# Substitutions in a minibinder against a SnoaL-like protein

The binder covers a largely helical surface of a SnoaL-like domain-containing protein from Actinomycetota, where nonpolar side chains lie among charged residues and neighboring loops. The starting design, a 70-residue minibinder, meets this surface mainly through its second and third helices. All structures and binding outcomes described here are computed, not measured.

Target sequence: MPAYPREELERMVRLWLDENARCERLGDWKPLARLYTEDATYGWNTGPGEDFMTVGREEIRDIALGVEMRGLEGWSYPYQRVLIDEEQGEVIGLWKQVADAKRPDGTPYQVAGIGGSWFRYGGDLMWSWQRDFFDFGNAAHLFLEMIKADVLSPGMKKRMEVAASGEPQPGHYRRGTAPVELW

Starting binder sequence: MSKEERKYLLSVFKSTLKEELGDDMTDEKIKIVAIFLVGLADKFGADYAFDEQSKFIDAVLNGTLREDDQ

A model of the two together, with the target as the first chain:
């Protein structure tokens, strides 16, 4: 038996897409945090050695939607498809990753392929669980191209310096050691 | 990675990029690429990052840097 009517999931999707687009225009994703339950978890994996995880609305706001989005102001993630599994109360949104710069021919720099977010609905127009997935190899190749073309923002350059410093970063865990399992 | 391993990899990436691409890229861009490659080594291991460095060098020298919107 589905825990929530499909109509409620559809309302959640519309709300999420509208708020996500608004945050993209602002260059500030922290307002999305109100759309997560107090105990929600949000994470992703980019390789064999590291998991990213945030636990609870405050970490999601301050870390996943805050610190981890620094340097990505002006980037957008246009959703291509949204799939609703009403039986499980789950949603998958598939999006492109479009950078804040254009090539000389006017086309945008964008990551090859598609990434996505997998959500579990928690009721009250809030997600209780989110895991993102994307092809990091394609993203890495885009970043290298953008460095060569000198079109990375100053914020993104700073982000790369922090990542290379080796200083501990909130939400980053050695694979398998996050406080909540990623998968 | 240890702080020492990061410093070592950064030095090696910069040196190789300068040797191979010094005529094609500014020292500033080389430093940024090297920093990014250290980040890749941290996430995927040094062997992965060295492979990505080789691919990047080849792409710059052959004029085929772009890989994506195909």
């Amino acid at each position: 038996m589905p825990a929530y009517p499909r109509e409620e999931l559809e309302r959640m999707v519309r709300l999420w897409l509208d708020e996500n687009a608004r945050c993209e225009r602002l260059g500030d994703w922290k307002p999305l945090a109100r759309l997560y339950t107090e105990d929600a978890t949000y994470g992703w994996n980019t390789g064999p050695g590291e998991d990213f995880m945030t636990v609870g609305r405050e970490e999601i706001r301050d870390i996943a939607l805050g610190v981890e989005m620094r340097g990505l102001e002006g980037w957008s993630y246009p959703y291509q498809r949204v799939l609703i599994d009403e039986e499980q109360g789950e949603v998958i949104g598939l999006w492109k990753q479009v950078a804040d710069a254009k090539r000389p021919d006017g086309t945008p720099y964008q990551v090859a392929g598609i990434g996505g977010s997998w959500f579990r609905y928690g009721g009250d127009l809030m997600w209780s669980w989110q895991r993102d997935f994307f092809d990091f190899g394609n993203a890495a190749h885009l970043f290298l191209e953008m460095i060569k073309a000198d079109v990375l923002s100053p914020g993104m350059k700073k982000r790369m310096e922090v990542a290379a410093s080796g200083e501990p970063q909130p939400g980053h865990y050695r694979r398998g050691t996050a406080p909540v399992e990623l998968w | 990675m240890s702080k020492e391993e990061r410093k070592y990899l950064l030095s090696v990436f910069k040196s190789t990029l300068k040797e191979e691409l010094g005529d094609d890229m500014t020292d500033e861009k080389i430093k940024i690429v090297a920093i990014f490659l250290v980040g890749l080594a941290d996430k995927f291991g040094a062997d992965y990052a060295f492979d990505e460095q080789s691919k990047f060098i080849d792409a710059v020298l052959n004029g085929t840097l772009r890989e994506d919107d195909q």

Each trial makes a substitution in the baseline, the best design so far. Substituted positions always belong to the binder.

## 1. K43Y

Binder K43, in helix 2, forms a salt bridge with target E50 and rests against F136. Compared with the baseline, the binder carrying K43Y shows a loss of predicted affinity. Tyrosine touches both target residues but makes no polar bond to E50, which probably accounts for the loss. K43 stays.

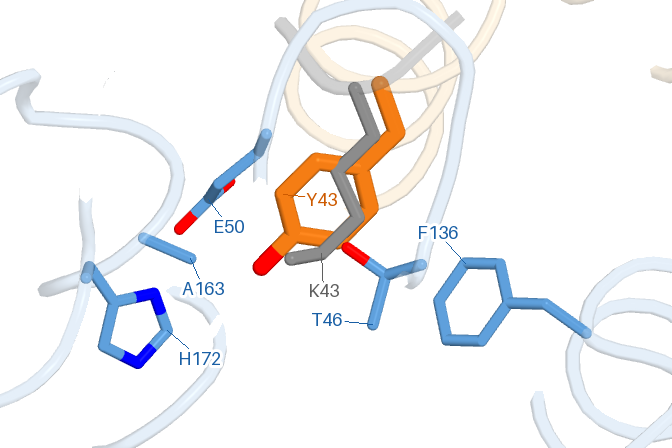
K43Y near target E50 and F136, with the old side chain gray, the new one orange and target residues blue. Each close-up shows one of several predicted models, with close polar atoms joined by dashes; some don't hold up in repeat predictions, and the text doesn't count them.

## 2. K29Y

Binder K29, in helix 2, hydrogen-bonds to the backbone of target K148 and lies against K148 and D150. When K29Y is modeled, the complex is strongly destabilized. The variant cannot be placed reliably, so its contacts are unknown. A rigid ring may be unable to replace lysine's flexible reach to the backbone, and K29 is kept.

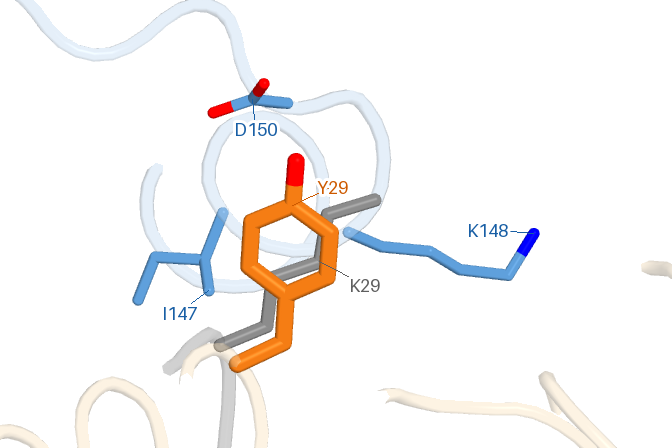
K29Y beside target I147, K148 and D150.

## 3. R6Y

Binder R6, in helix 1, touches target G166, in a loop just past a helix. R6Y pushes predicted binding sharply downward and is dropped. No dependable arrangement of the complex emerges, so contacts cannot explain the result.

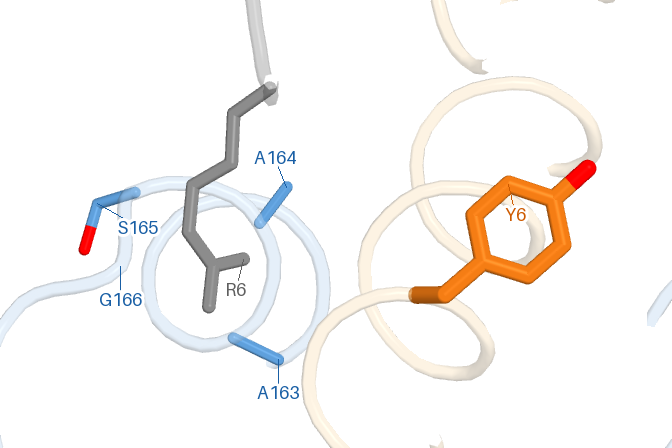
R6Y, with the variant laid onto the earlier design's pose, near target A164, S165 and G166.

## 4. E52L

Binder E52, in helix 3, hydrogen-bonds to target H141. For variant E52L, predicted affinity is much higher than the baseline's. Leucine gives up that bond and settles against target L144, which binder V33, F36 and F56 already touch. A nonpolar side chain probably suits this cluster better than a carboxylate, which is costly to remove from water.

Shifts elsewhere may contribute: binder R66 gains a salt bridge with target D105, although some packing is lost, including that of binder F36 against target I147. E52L joins the baseline.

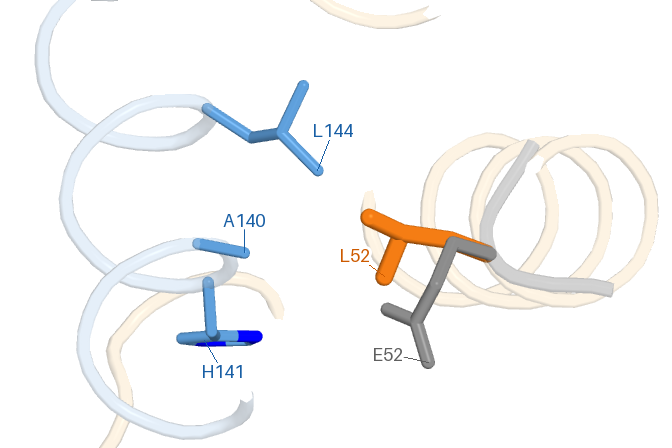
E52L beside target A140, H141 and L144.

## 5. F44Y

Binder F44, in helix 2, sits against target F136 and the loop residues T46, G47 and P48. Relative to the baseline, the F44Y binder shows a large loss of predicted affinity. Tyrosine keeps these contacts and adds a hydrogen bond to the T46 backbone, so the local picture does not explain the loss. Farther away, binder L65 and R66 lose contact with target K148 and R103, respectively. F44 stays.

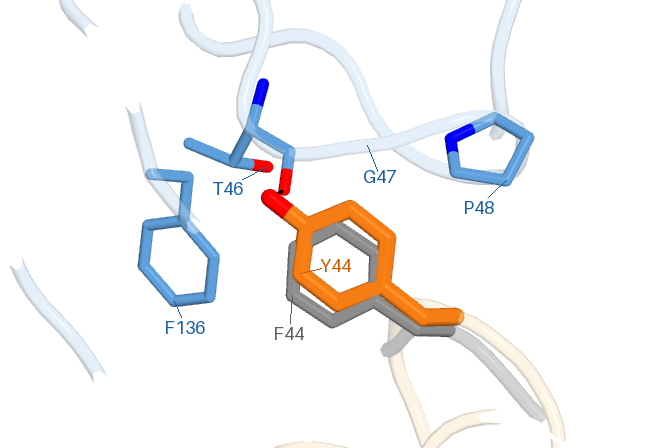
F44Y with target T46, G47, P48 and F136.

## 6. R6H

In the current baseline, binder R6 hydrogen-bonds to the backbone of target A164 and touches S165. Modeling R6H greatly destabilizes the complex. Histidine bonds to the backbones of target A164 and G166, and binder K3 gains a salt bridge with target E167, but binder R66 loses its hold on target R103 and D105. The shorter side chain may reach the backbone only by shifting the binder. R6 is retained.

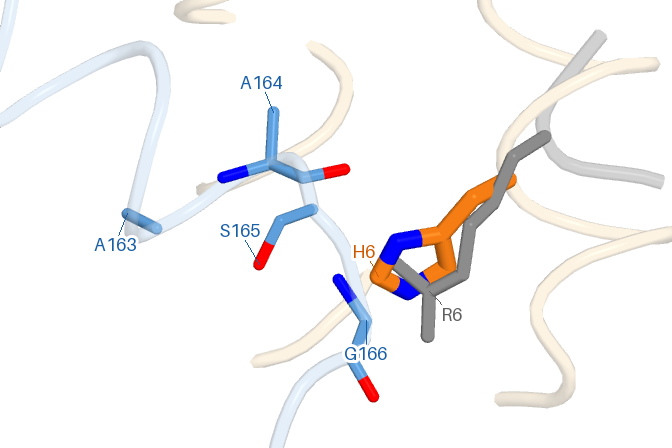
R6H near target A164, S165 and G166.

## 7. K43H

Binder K43 now touches target T46 while keeping its salt bridge with E50. K43H drives predicted binding far downward. Histidine hydrogen-bonds to E50 instead, and the distant salt bridge between binder R66 and target D105 disappears. Losing both charge pairs may be more than this baseline can absorb, and the substitution is set aside.

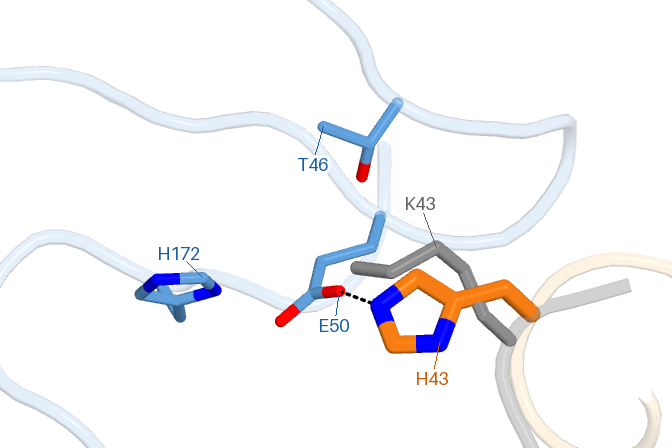
K43H near target T46, E50 and H172.

## 8. D68F

Binder D68, in helix 4, has no consistent contact with the target. Variant D68F has higher predicted affinity than the baseline. The phenylalanine lies against target H141 and L144, and its backbone hydrogen-bonds to H141. The ring likely extends the nonpolar cluster around L144 and helps anchor helix 4. The baseline becomes E52L/D68F.

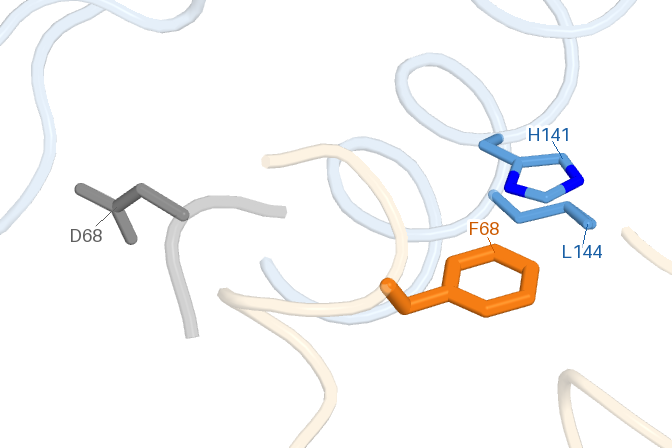
D68F, with the old binder laid onto the new pose, beside target H141 and L144.

## 9. R66P

Binder R66, in helix 4, forms a salt bridge with target D105, hydrogen-bonds to T107 and lies against the similarly charged R103. Against the baseline, the binder carrying R66P loses predicted affinity. Proline only grazes target R103 and E145, binder D69 loses its salt bridge with R103, and binder K43 loses its hydrogen bond to target T46. Proline lacks a backbone amide hydrogen and may distort helix 4, which could matter more than the missing arginine contacts. R66 stays.

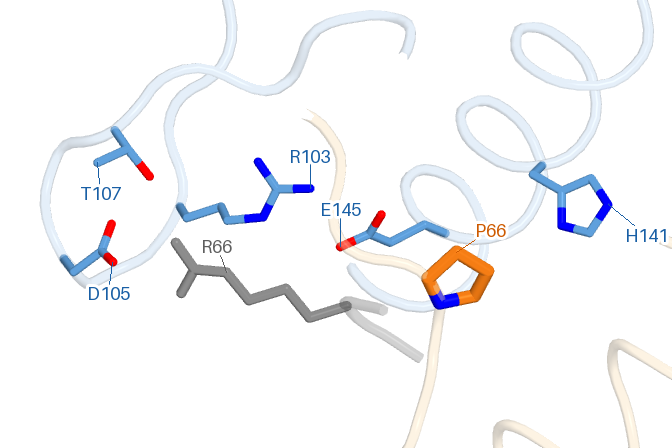
R66P among target R103, D105, T107 and E145.

## 10. K43H

With F68 in place, binder K43 hydrogen-bonds to target T46, touches F136 and pairs with E50. When K43H is modeled on this baseline, the stability of the complex is essentially unaffected. Histidine hydrogen-bonds to both T46 and E50 and, unlike in trial 7, binder R66 keeps its salt bridge. A better-anchored helix 4 may make the exchange tolerable. With no gain, K43 remains.

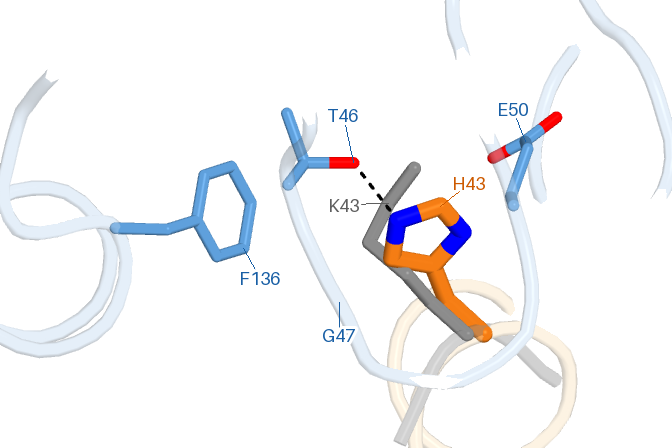
K43H near target T46, G47, E50 and F136.

## 11. V60E

Binder V60, in helix 3, rests against target K148. V60E moves predicted binding downward. Glutamate keeps the contact and forms a salt bridge with K148, but binder D69 loses its own with target R103 and also moves away from E145. An exposed charge pair may not repay that rearrangement or the loss of a nonpolar neighbor for the lysine's hydrocarbon stem. V60 is kept.

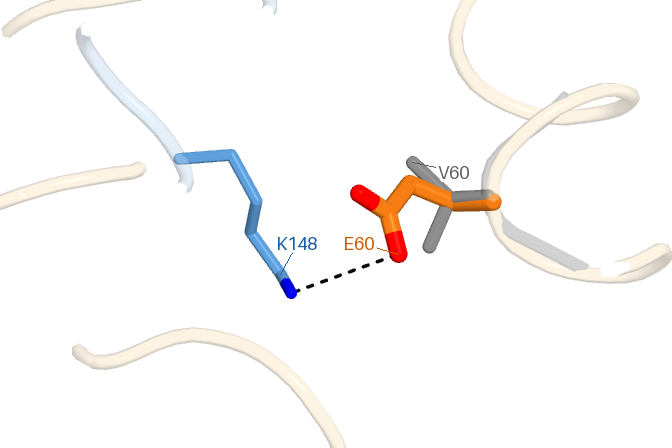
V60E beside target K148.

## 12. F44Y

Binder F44 still contacts target T46, G47, P48 and F136. On the E52L/D68F baseline, variant F44Y has similar predicted affinity. Tyrosine keeps all of these partners except T46, which also loses its hydrogen bond from binder K43. The contrast with trial 5 suggests that the cost of the hydroxyl depends on the rest of the interface. It helps in neither setting and is not adopted.

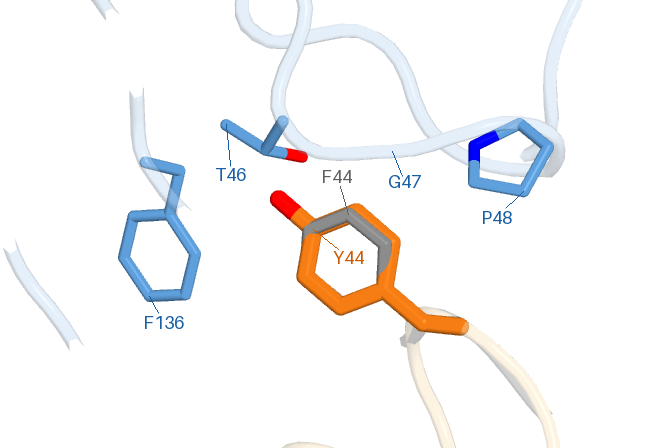
F44Y beside target T46, G47, P48 and F136.

## 13. D24E

Binder D24 sits in a loop and makes only marginal contact with target K148. Compared with the baseline, the D24E binder shows no appreciable change in predicted affinity. Glutamate likewise just brushes K148, so a longer side chain of the same charge appears to add nothing. D24 stays.

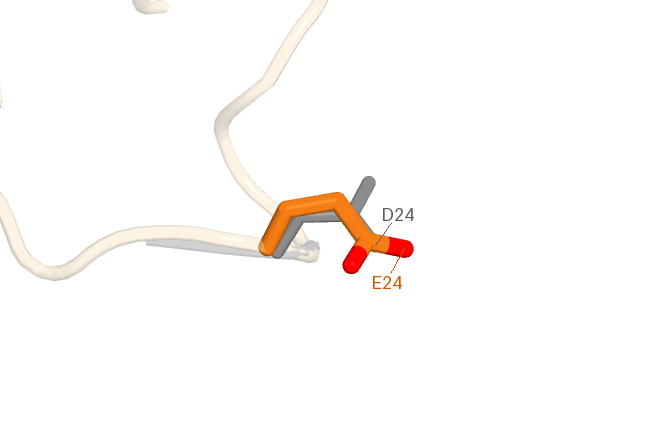
D24E, with no target residue close enough to be drawn.

## 14. R6K

Binder R6 continues to bond to the backbone of target A164 and to touch S165. With R6K, the modeled complex is destabilized. Lysine only skims target A164, S165 and G166, and the backbone bond is gone, as is the bond from binder K43 to target T46. Positive charge alone seems insufficient; arginine's reach and broad hydrogen-bonding group probably both matter. R6 is retained.

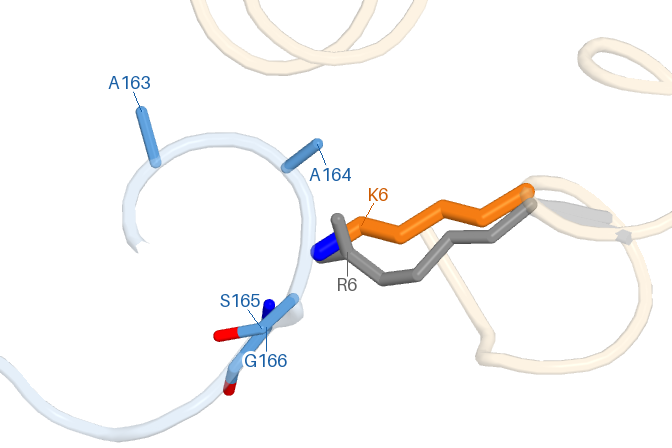
R6K near target A164, S165 and G166.

## 15. D69S

Binder D69, in helix 4, forms a salt bridge with target R103 and touches H141 and L142, but also lies near the negatively charged E145. D69S pushes predicted binding upward. Serine keeps the H141 and L142 contacts and hydrogen-bonds to E145. Replacing repulsion with a hydrogen bond apparently outweighs losing the salt bridge and a contact between binder L65 and E145. D69S is carried forward.

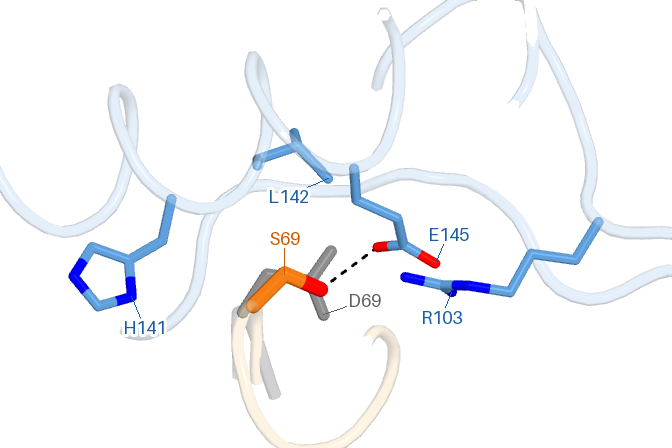
D69S among target R103, H141, L142 and E145.

## 16. R66H

Binder R66 still engages target D105 and T107 while lying close to the positive R103. For variant R66H, predicted affinity is about the same as the baseline's. Histidine scarcely reaches target R103 and E145, but binder S69 gains a hydrogen bond to R103 and binder F56 regains contact with target K148. These gains and the relief of repulsion may offset the lost bonds, consistent with a backbone effect for proline in trial 9. R66 remains.

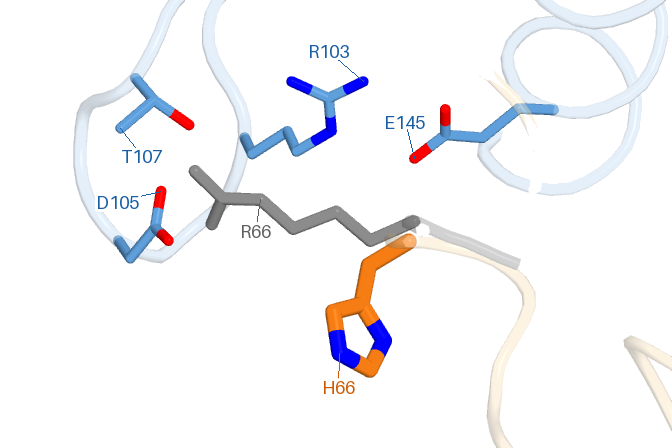
R66H among target R103, D105, T107 and E145.

## The best design and what the target favors

The best design overall is E52L/D68F/D69S. Its predicted binding is far better than that of the starting design, and its interface is modeled with confidence.

Final binder sequence: MSKEERKYLLSVFKSTLKEELGDDMTDEKIKIVAIFLVGLADKFGADYAFDLQSKFIDAVLNGTLREFSQ

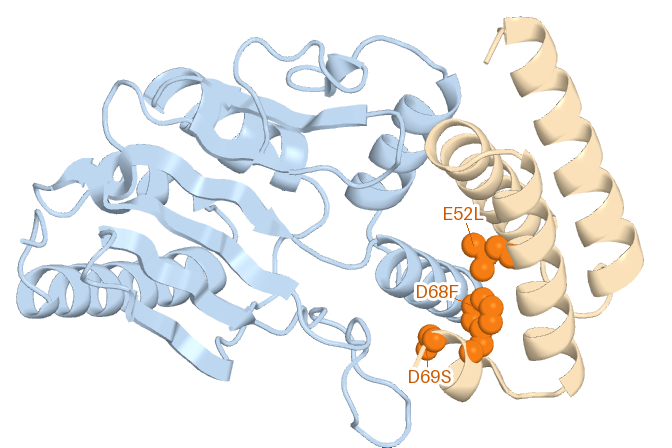
The whole final complex, with the target pale blue, the binder pale orange and side chains that differ from the start as orange spheres.

The predictions favor nonpolar coverage of the target's helical face. Binder I32, V33, I35, F36, V38 and L40 form the core, covering target residues that include A140, F143, L144, I147, M160 and A164, although no trial varies them. The clearest predicted gain comes from leucine at binder position 52, which joins phenylalanine at 68 against target H141 and L144. Beside target E145, a small neutral hydrogen-bonding residue at binder position 69 is preferred to aspartate.

Around this core, the models favor long, basic binder side chains: R6 and K29 reach the target backbone at A164 and K148, and K43 pairs with target E50. Phenylalanine at binder position 44 suits the target loop from T46 to P48, and valine at 60 suits target K148. Binder position 66 accepts arginine or histidine, and position 24 accepts either acidic residue.

The predictions argue against tyrosine at binder positions 6, 29 and 43, histidine or lysine at 6, glutamate at 60 and proline at 66. K43H and F44Y are tolerated only on the baseline containing F68, and bring no benefit there. An added hydrogen bond or salt bridge does not by itself improve predicted binding, and is best judged together with the contacts lost elsewhere.